Q: The target is a RelE-family toxin from an Actinomycetes toxin-antitoxin system: MFTLRFSDDAETTLDRLKAGGNATLTKLNKVHRTLGRLQTNPRHPGLRSHQYENFPNLPDEKVWDSYVENQTASAWRIYWMYGPNEKDEQGNEIAVITVLVIGPHL

The starting design is an 84-residue minibinder: QKFRTKIFVPILVEKETPEGLLKFLVFIEAKDMEIALEKYEKVRKALEKNGYKKELYTGTGFEESDDETEEMVKALLIAYSALQ

Folding the sequences together gives this model.
């Protein structure tokens, strides 16, 4: 189980999907399902997670790419990274996934 | 870069239809579990009024279809409207 952190860009996309009403409702549900899979198990086979090279502005980070929908060139993806991990009030390690971008292939 | 926390808590939704028993997941987005439970109660009441059975999903064995059915879209609309 991972705690998900969202970049401003990912938050903006989620807000746009929520504001789109019926037109974006099914895309929003697919994104939510994918985030639920990511939260539970980033190695879930349905994610088809793979390392993404040359992610903008993060050259030293391992960035992963997971599919929101059927694997096509136009399919939406979630771009994410492990960590940075955090600590709770008792000092226990909190495993973190940072969600960087939600949207079409970069 | 600023980062916000969200959790996604699944609700298993079921409905008998002429085509058979329909099952799918609806995810509640919240900043923490306390808020997720508050949202769950709103969604539960709205879904119940519309003939859906629902429960918080704690299992691991349910495999969702990628297909969008008319009934699934109706349930999503009901759930999201209840959270507005």
């Amino acid at each position: 189980m991972f705690t998900l952190r969202f970049s401003d860009d990912a938050e903006t996309t989620l807000d746009r999907l929520k504001a789109g009403g019926n037109a974006t409702l099914t895309k929003l549900n697919k994104v939510h399902r994918t985030l639920g899979r990511l939260q539970t198990n980033p190695r879930h086979p349905g994610l088809r997670s793979h390392q993404y090279e040359n992610f903008p502005n993060l050259p030293d980070e391992k960035v992963w790419d997971s599919y929101v929908e059927n694997q096509t060139a136009s399919a939406w993806r979630i771009y994410w990274m492990y960590g940075p991990n955090e600590k709770d009030e008792q000092g226990n390690e909190i495993a973190v996934i940072t969600v960087l971008v939600i949207g079409p292939h970069l | 870069q600023k980062f916000r926390t969200k959790i996604f808590v699944p609700i298993l939704v079921e409905k008998e239809t002429p085509e058979g028993l329909l099952k799918f997941l609806v995810f509640i987005e919240a900043k923490d579990m306390e808020i997720a439970l508050e949202k769950y109660e709103k969604v539960r009441k709205a879904l119940e009024k519309n003939g859906y059975k629902k429960e918080l999903y704690t299992g691991t064995g349910f495999e969702e279809s990628d297909d969008e059915t008319e009934e699934m879209v109706k349930a999503l609309l009901i759930a999201y409207s209840a959270l507005q």

Where does it sit?

A: Mainly against a helical face of the target that includes L25, N29, H32 and R33, and beside the target strand carrying L4 and F6. Binder F8, F27, L76 and Y80 supply nonpolar packing, with salt bridges around them. These structures and binding effects are computed, not measured, and may be mistaken.

Q: What does F27W, in the binder's second strand, do?

A: It is predicted to be strongly beneficial, and this design becomes the parent. Tryptophan keeps phenylalanine's packing against target H32 and R33, and the position gains backbone hydrogen bonds to target N29 and H32. Binder E64 also gains a salt bridge to target R37, while binder E29 loses its hydrogen bond to H32. The larger ring probably covers this helical surface better.

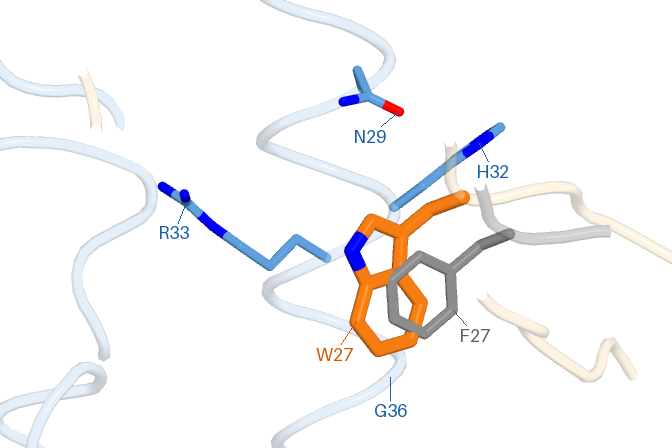
F27W is shown with the old side chain in gray, the new one in orange, and target N29, H32, R33 and G36 in blue. These views use one predicted model apiece and draw its polar contacts as dashes; only those that persist from model to model count as bonds in the text.

Q: And E68Y, in a loop?

A: The modelled interaction gets stronger, so the edit is kept. Glutamate touched and hydrogen-bonded to target T26. Tyrosine lies against both T26 and K30 and hydrogen-bonds to target N29, suggesting that a ring with a polar tip suits this patch.

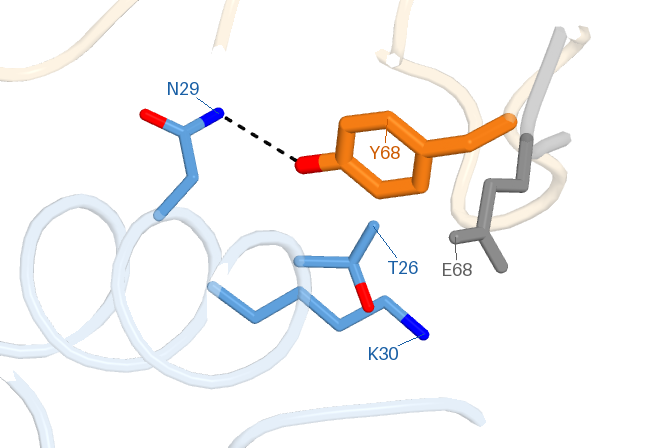
E68Y is shown with target T26, N29 and K30.

Q: What about E29Q in the second strand, together with K54A in the third?

A: The pair is expected to help, and both edits join the parent. Binder position 29 trades its salt bridge with target K18 for a hydrogen bond, and binder K6 no longer sits near the like charge of K18, which may ease repulsion. Position 54 has no lasting target contact before or after, but neither edit can be credited alone.

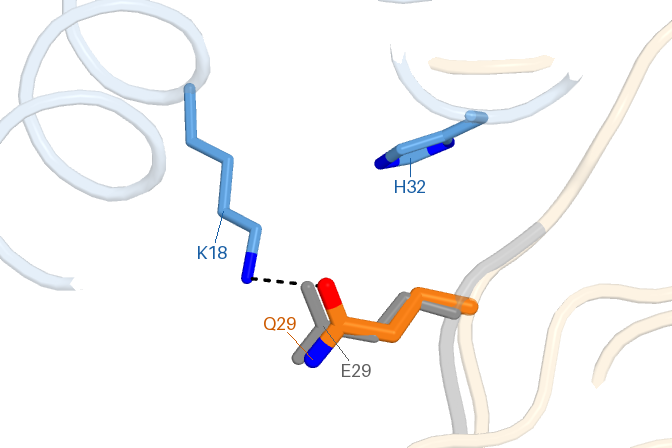
E29Q is shown with target K18 and H32.

Q: How does L77Q, in the second helix, fare?

A: It is predicted to be neutral, and the parent stays. Glutamine keeps leucine's contact with target N22 and also reaches target L25, while binder Y80 loses its packing against target N29.

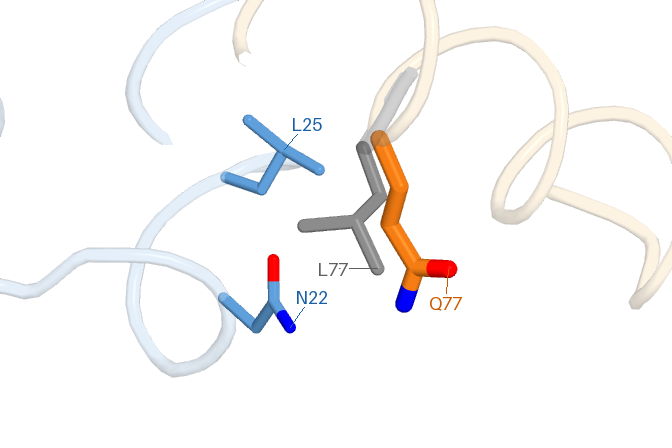
L77Q is shown with target N22 and L25.

Q: Suppose the strand edit Q29I comes with the loop edit E64R?

A: Together they are predicted to destabilize the complex, so neither is kept. Isoleucine rests against target H32 but gives up the hydrogen bond to K18. Arginine loses glutamate's packing against target R33 and its salt bridge to R37, and finds no steady partner. Removing a polar partner for lysine could be costly, as could placing a positive charge near arginines; this design does not separate the two.

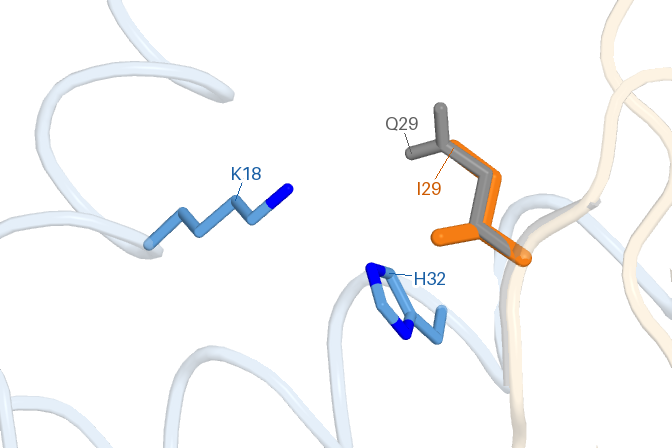
Q29I is shown with target K18 and H32.

Q: What happens with W27F in the current parent?

A: The modelled interaction gets weaker, so tryptophan stays. Phenylalanine retains the backbone hydrogen bonds and the packing against target H32 and R33, but misses G36. Binder F8 picks up G36 while losing target L4 and Q39, and binder I7 also loses Q39. Tryptophan's advantage therefore seems to lie in its size and the seating of its neighbors, more than in those hydrogen bonds.

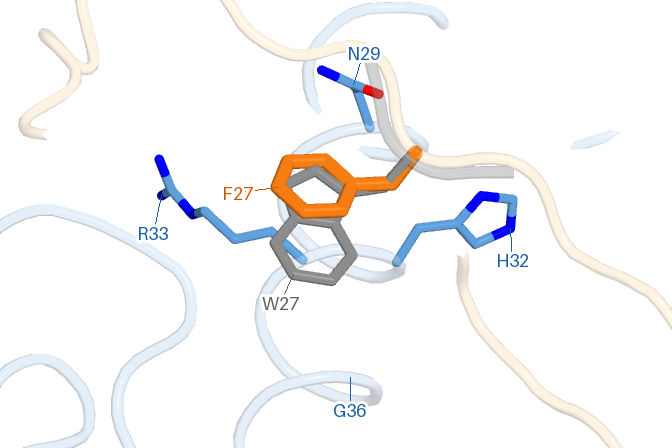
W27F is shown with target N29, H32, R33 and G36.

Q: And the loop edit E64P?

A: No real change is predicted, and the parent stands. Proline only grazes target R33 and cannot form a salt bridge with R37, but binder E63 takes over that bridge. A neighboring acid may be enough here.

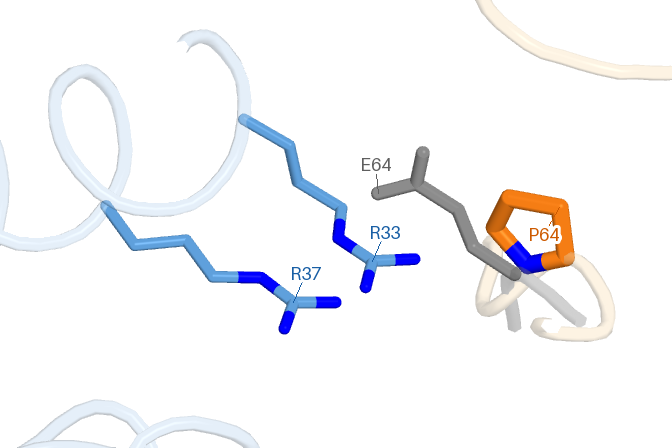
E64P is shown with target R33 and R37.

Q: What does K23E, a charge reversal in the second strand, do?

A: It is expected neither to help nor to hurt, and is left out. Neither side chain stays in contact with the target, which probably explains why the charge matters so little.

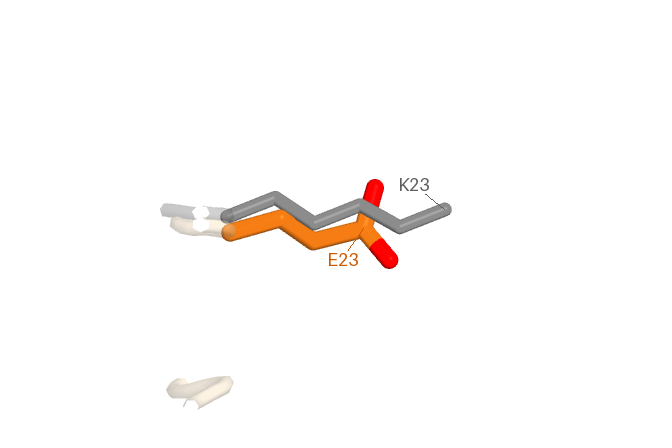
K23E is shown with no target residue close enough to draw.

Q: Back in the second helix, what about L77N?

A: The modelled interaction stays about as strong, so leucine remains. Asparagine touches target L25 instead of N22, apparently an even exchange.

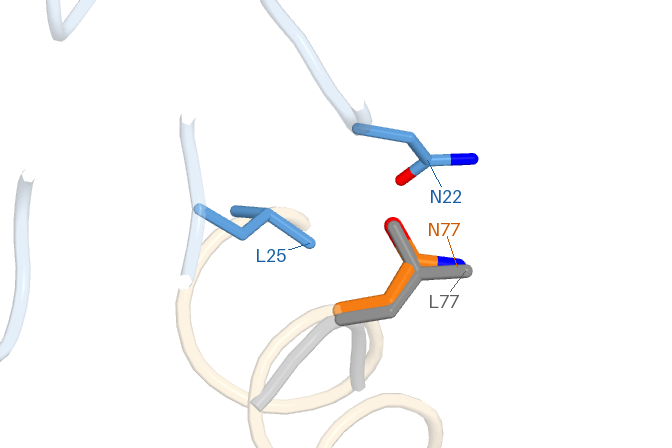
L77N is shown with target N22 and L25.

Q: How do I28L in the second strand and S65E in a loop fare together?

A: They are predicted to be neutral and are not carried forward. Before and after, position 28 only brushes target H32, and position 65 only brushes target R33; the new glutamate forms no salt bridge. Elsewhere, binder F8 gains packing against target G36, and binder Y80 loses packing against target N29.

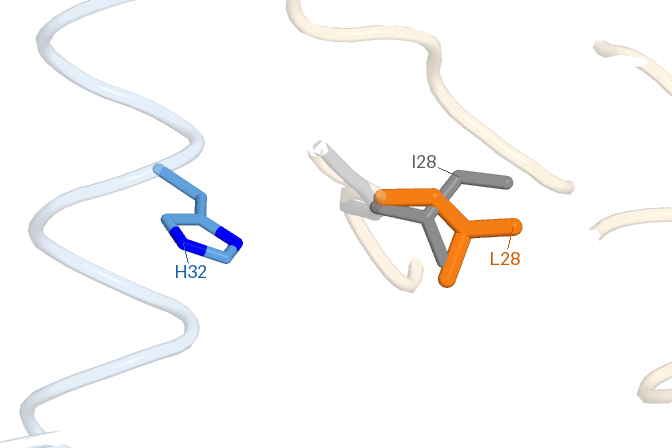
I28L is shown with target H32.

Q: And F3Y, in the loop near the binder's N-terminus?

A: Predicted stability is essentially unchanged, as is the parent. Either ring makes only glancing contact with target R5, so the added hydroxyl seems to have little to engage.

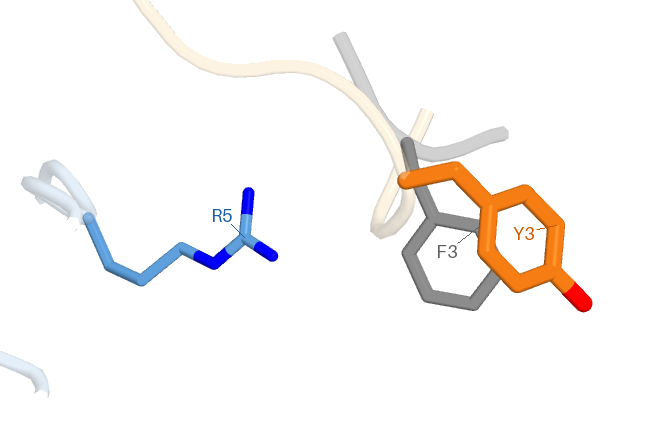
F3Y is shown with target R5.

Q: What comes of I7V, in the first strand?

A: It is expected to make little difference and is not adopted. The shorter valine loses most of isoleucine's contact with target Q39, while binder F8 gains contact with target G36, perhaps compensating.

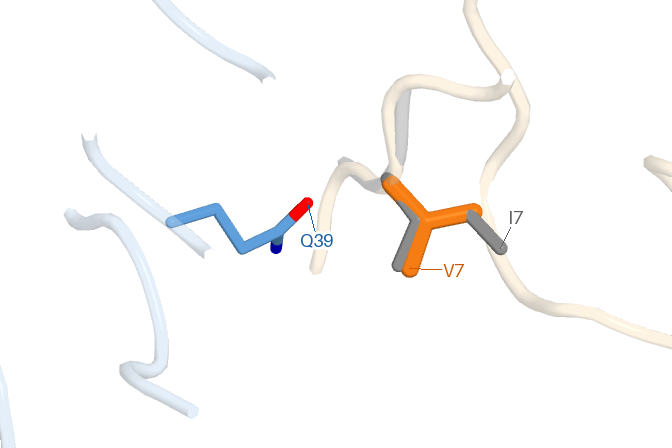
I7V is shown with target Q39.

Q: What if L77A shortens that second-helix side chain?

A: The prediction is neutral, and the parent keeps leucine. Alanine hardly reaches target N22 or L25, and binder Y80 loses its packing against target N29. With glutamine and asparagine also tolerated, position 77 appears to contribute little.

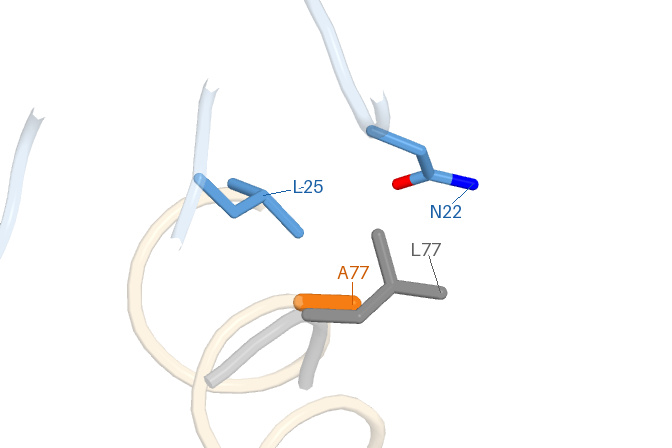
L77A is shown with target N22 and L25.

Q: How about Y80F, in the same helix?

A: It is predicted neither to stabilize nor to destabilize the complex, so tyrosine stays. Phenylalanine still lies against target L25 and L28, but loses both packing and hydrogen bonds with N29 and H32. The contacts do not explain why that loss is tolerated.

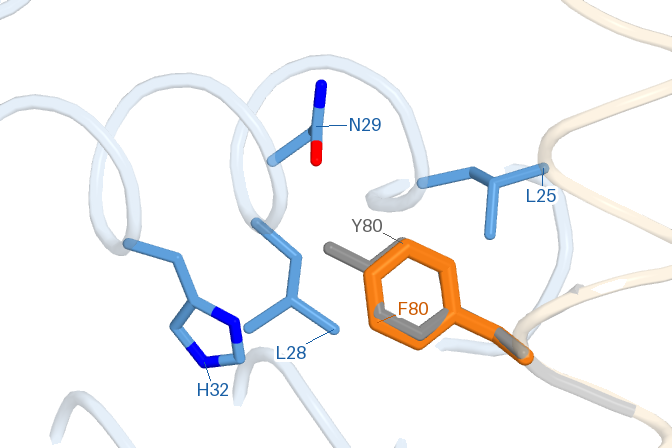
Y80F is shown with target L25, L28, N29 and H32.

Q: And V73F, also in that helix?

A: The modelled interaction is about the same, and the edit is set aside. Valine skims target L25 and T26, whereas phenylalanine settles against both and reaches N22. The added contact brings no evident predicted gain.

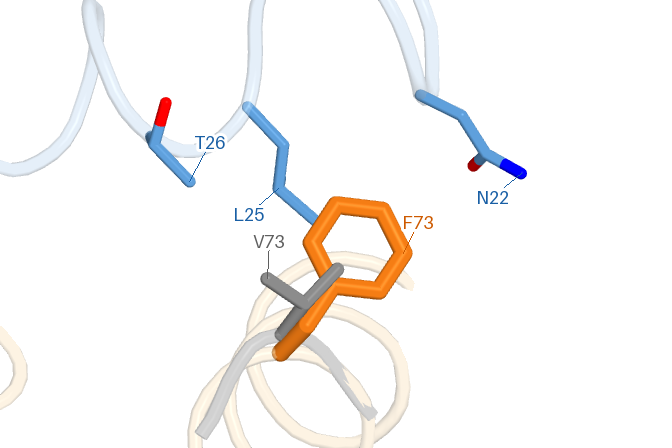
V73F is shown with target N22, L25 and T26.

Q: What does the loop edit D66E do?

A: It is predicted to be neutral, leaving the parent as it is. Glutamate preserves the salt bridge to target R33, the backbone hydrogen bond to K30 and contact with N70. It loses packing against target K30 and E69 and the hydrogen bond to N70's backbone, while binder Y80 loses packing against target N29. The retained charge may matter more than the exact fit.

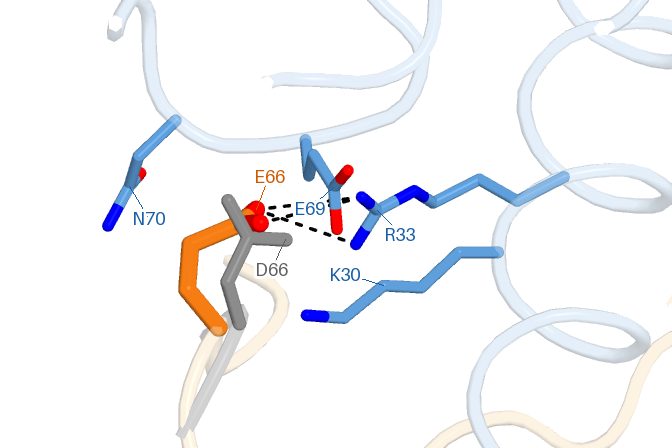
D66E is shown with target K30, R33, E69 and N70.

Q: Which design comes out best overall?

A: The one carrying F27W, E29Q, K54A and E68Y. It is predicted to bind far better than the start, with a confidently modelled interface. Its sequence is: QKFRTKIFVPILVEKETPEGLLKFLVWIQAKDMEIALEKYEKVRKALEKNGYKAELYTGTGFEESDDYTEEMVKALLIAYSALQ

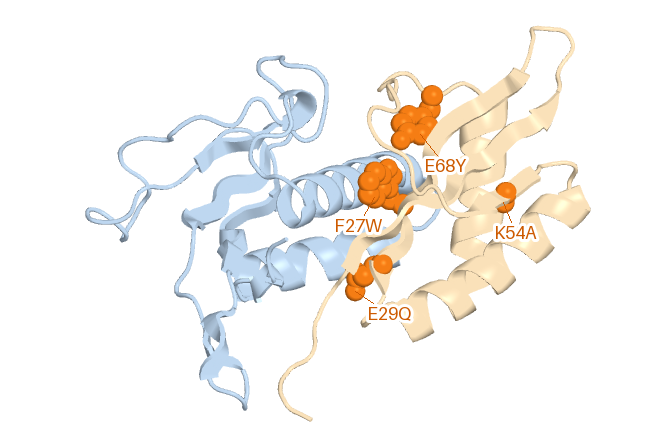
The whole final complex is shown with the target in pale blue, the binder in pale orange, and side chains that differ from the start as orange spheres.

Q: So what does this target want from a binder?

A: The predictions most clearly favor tryptophan at binder position 27, over target H32, R33 and G36, and tyrosine at 68, beside target T26, N29 and K30. They also favor glutamine at 29, facing target K18, though that evidence comes only from paired edits.

Around these, the modelled interface rests on nonpolar packing from binder F8, L76 and an aromatic ring at 80. Binder K6 pairs with target E11, while acids at binder 66 and at 64 or 63 meet target R33 and R37. Binder K6, F8 and L76 are never varied, so their importance is inferred from contacts alone.

The predictions argue against shrinking the ring at 27, and against combining a nonpolar residue at 29 with a positive one at 64. They leave latitude at binder positions 3, 7, 23 and 77, and give no reward for extra bulk at 73.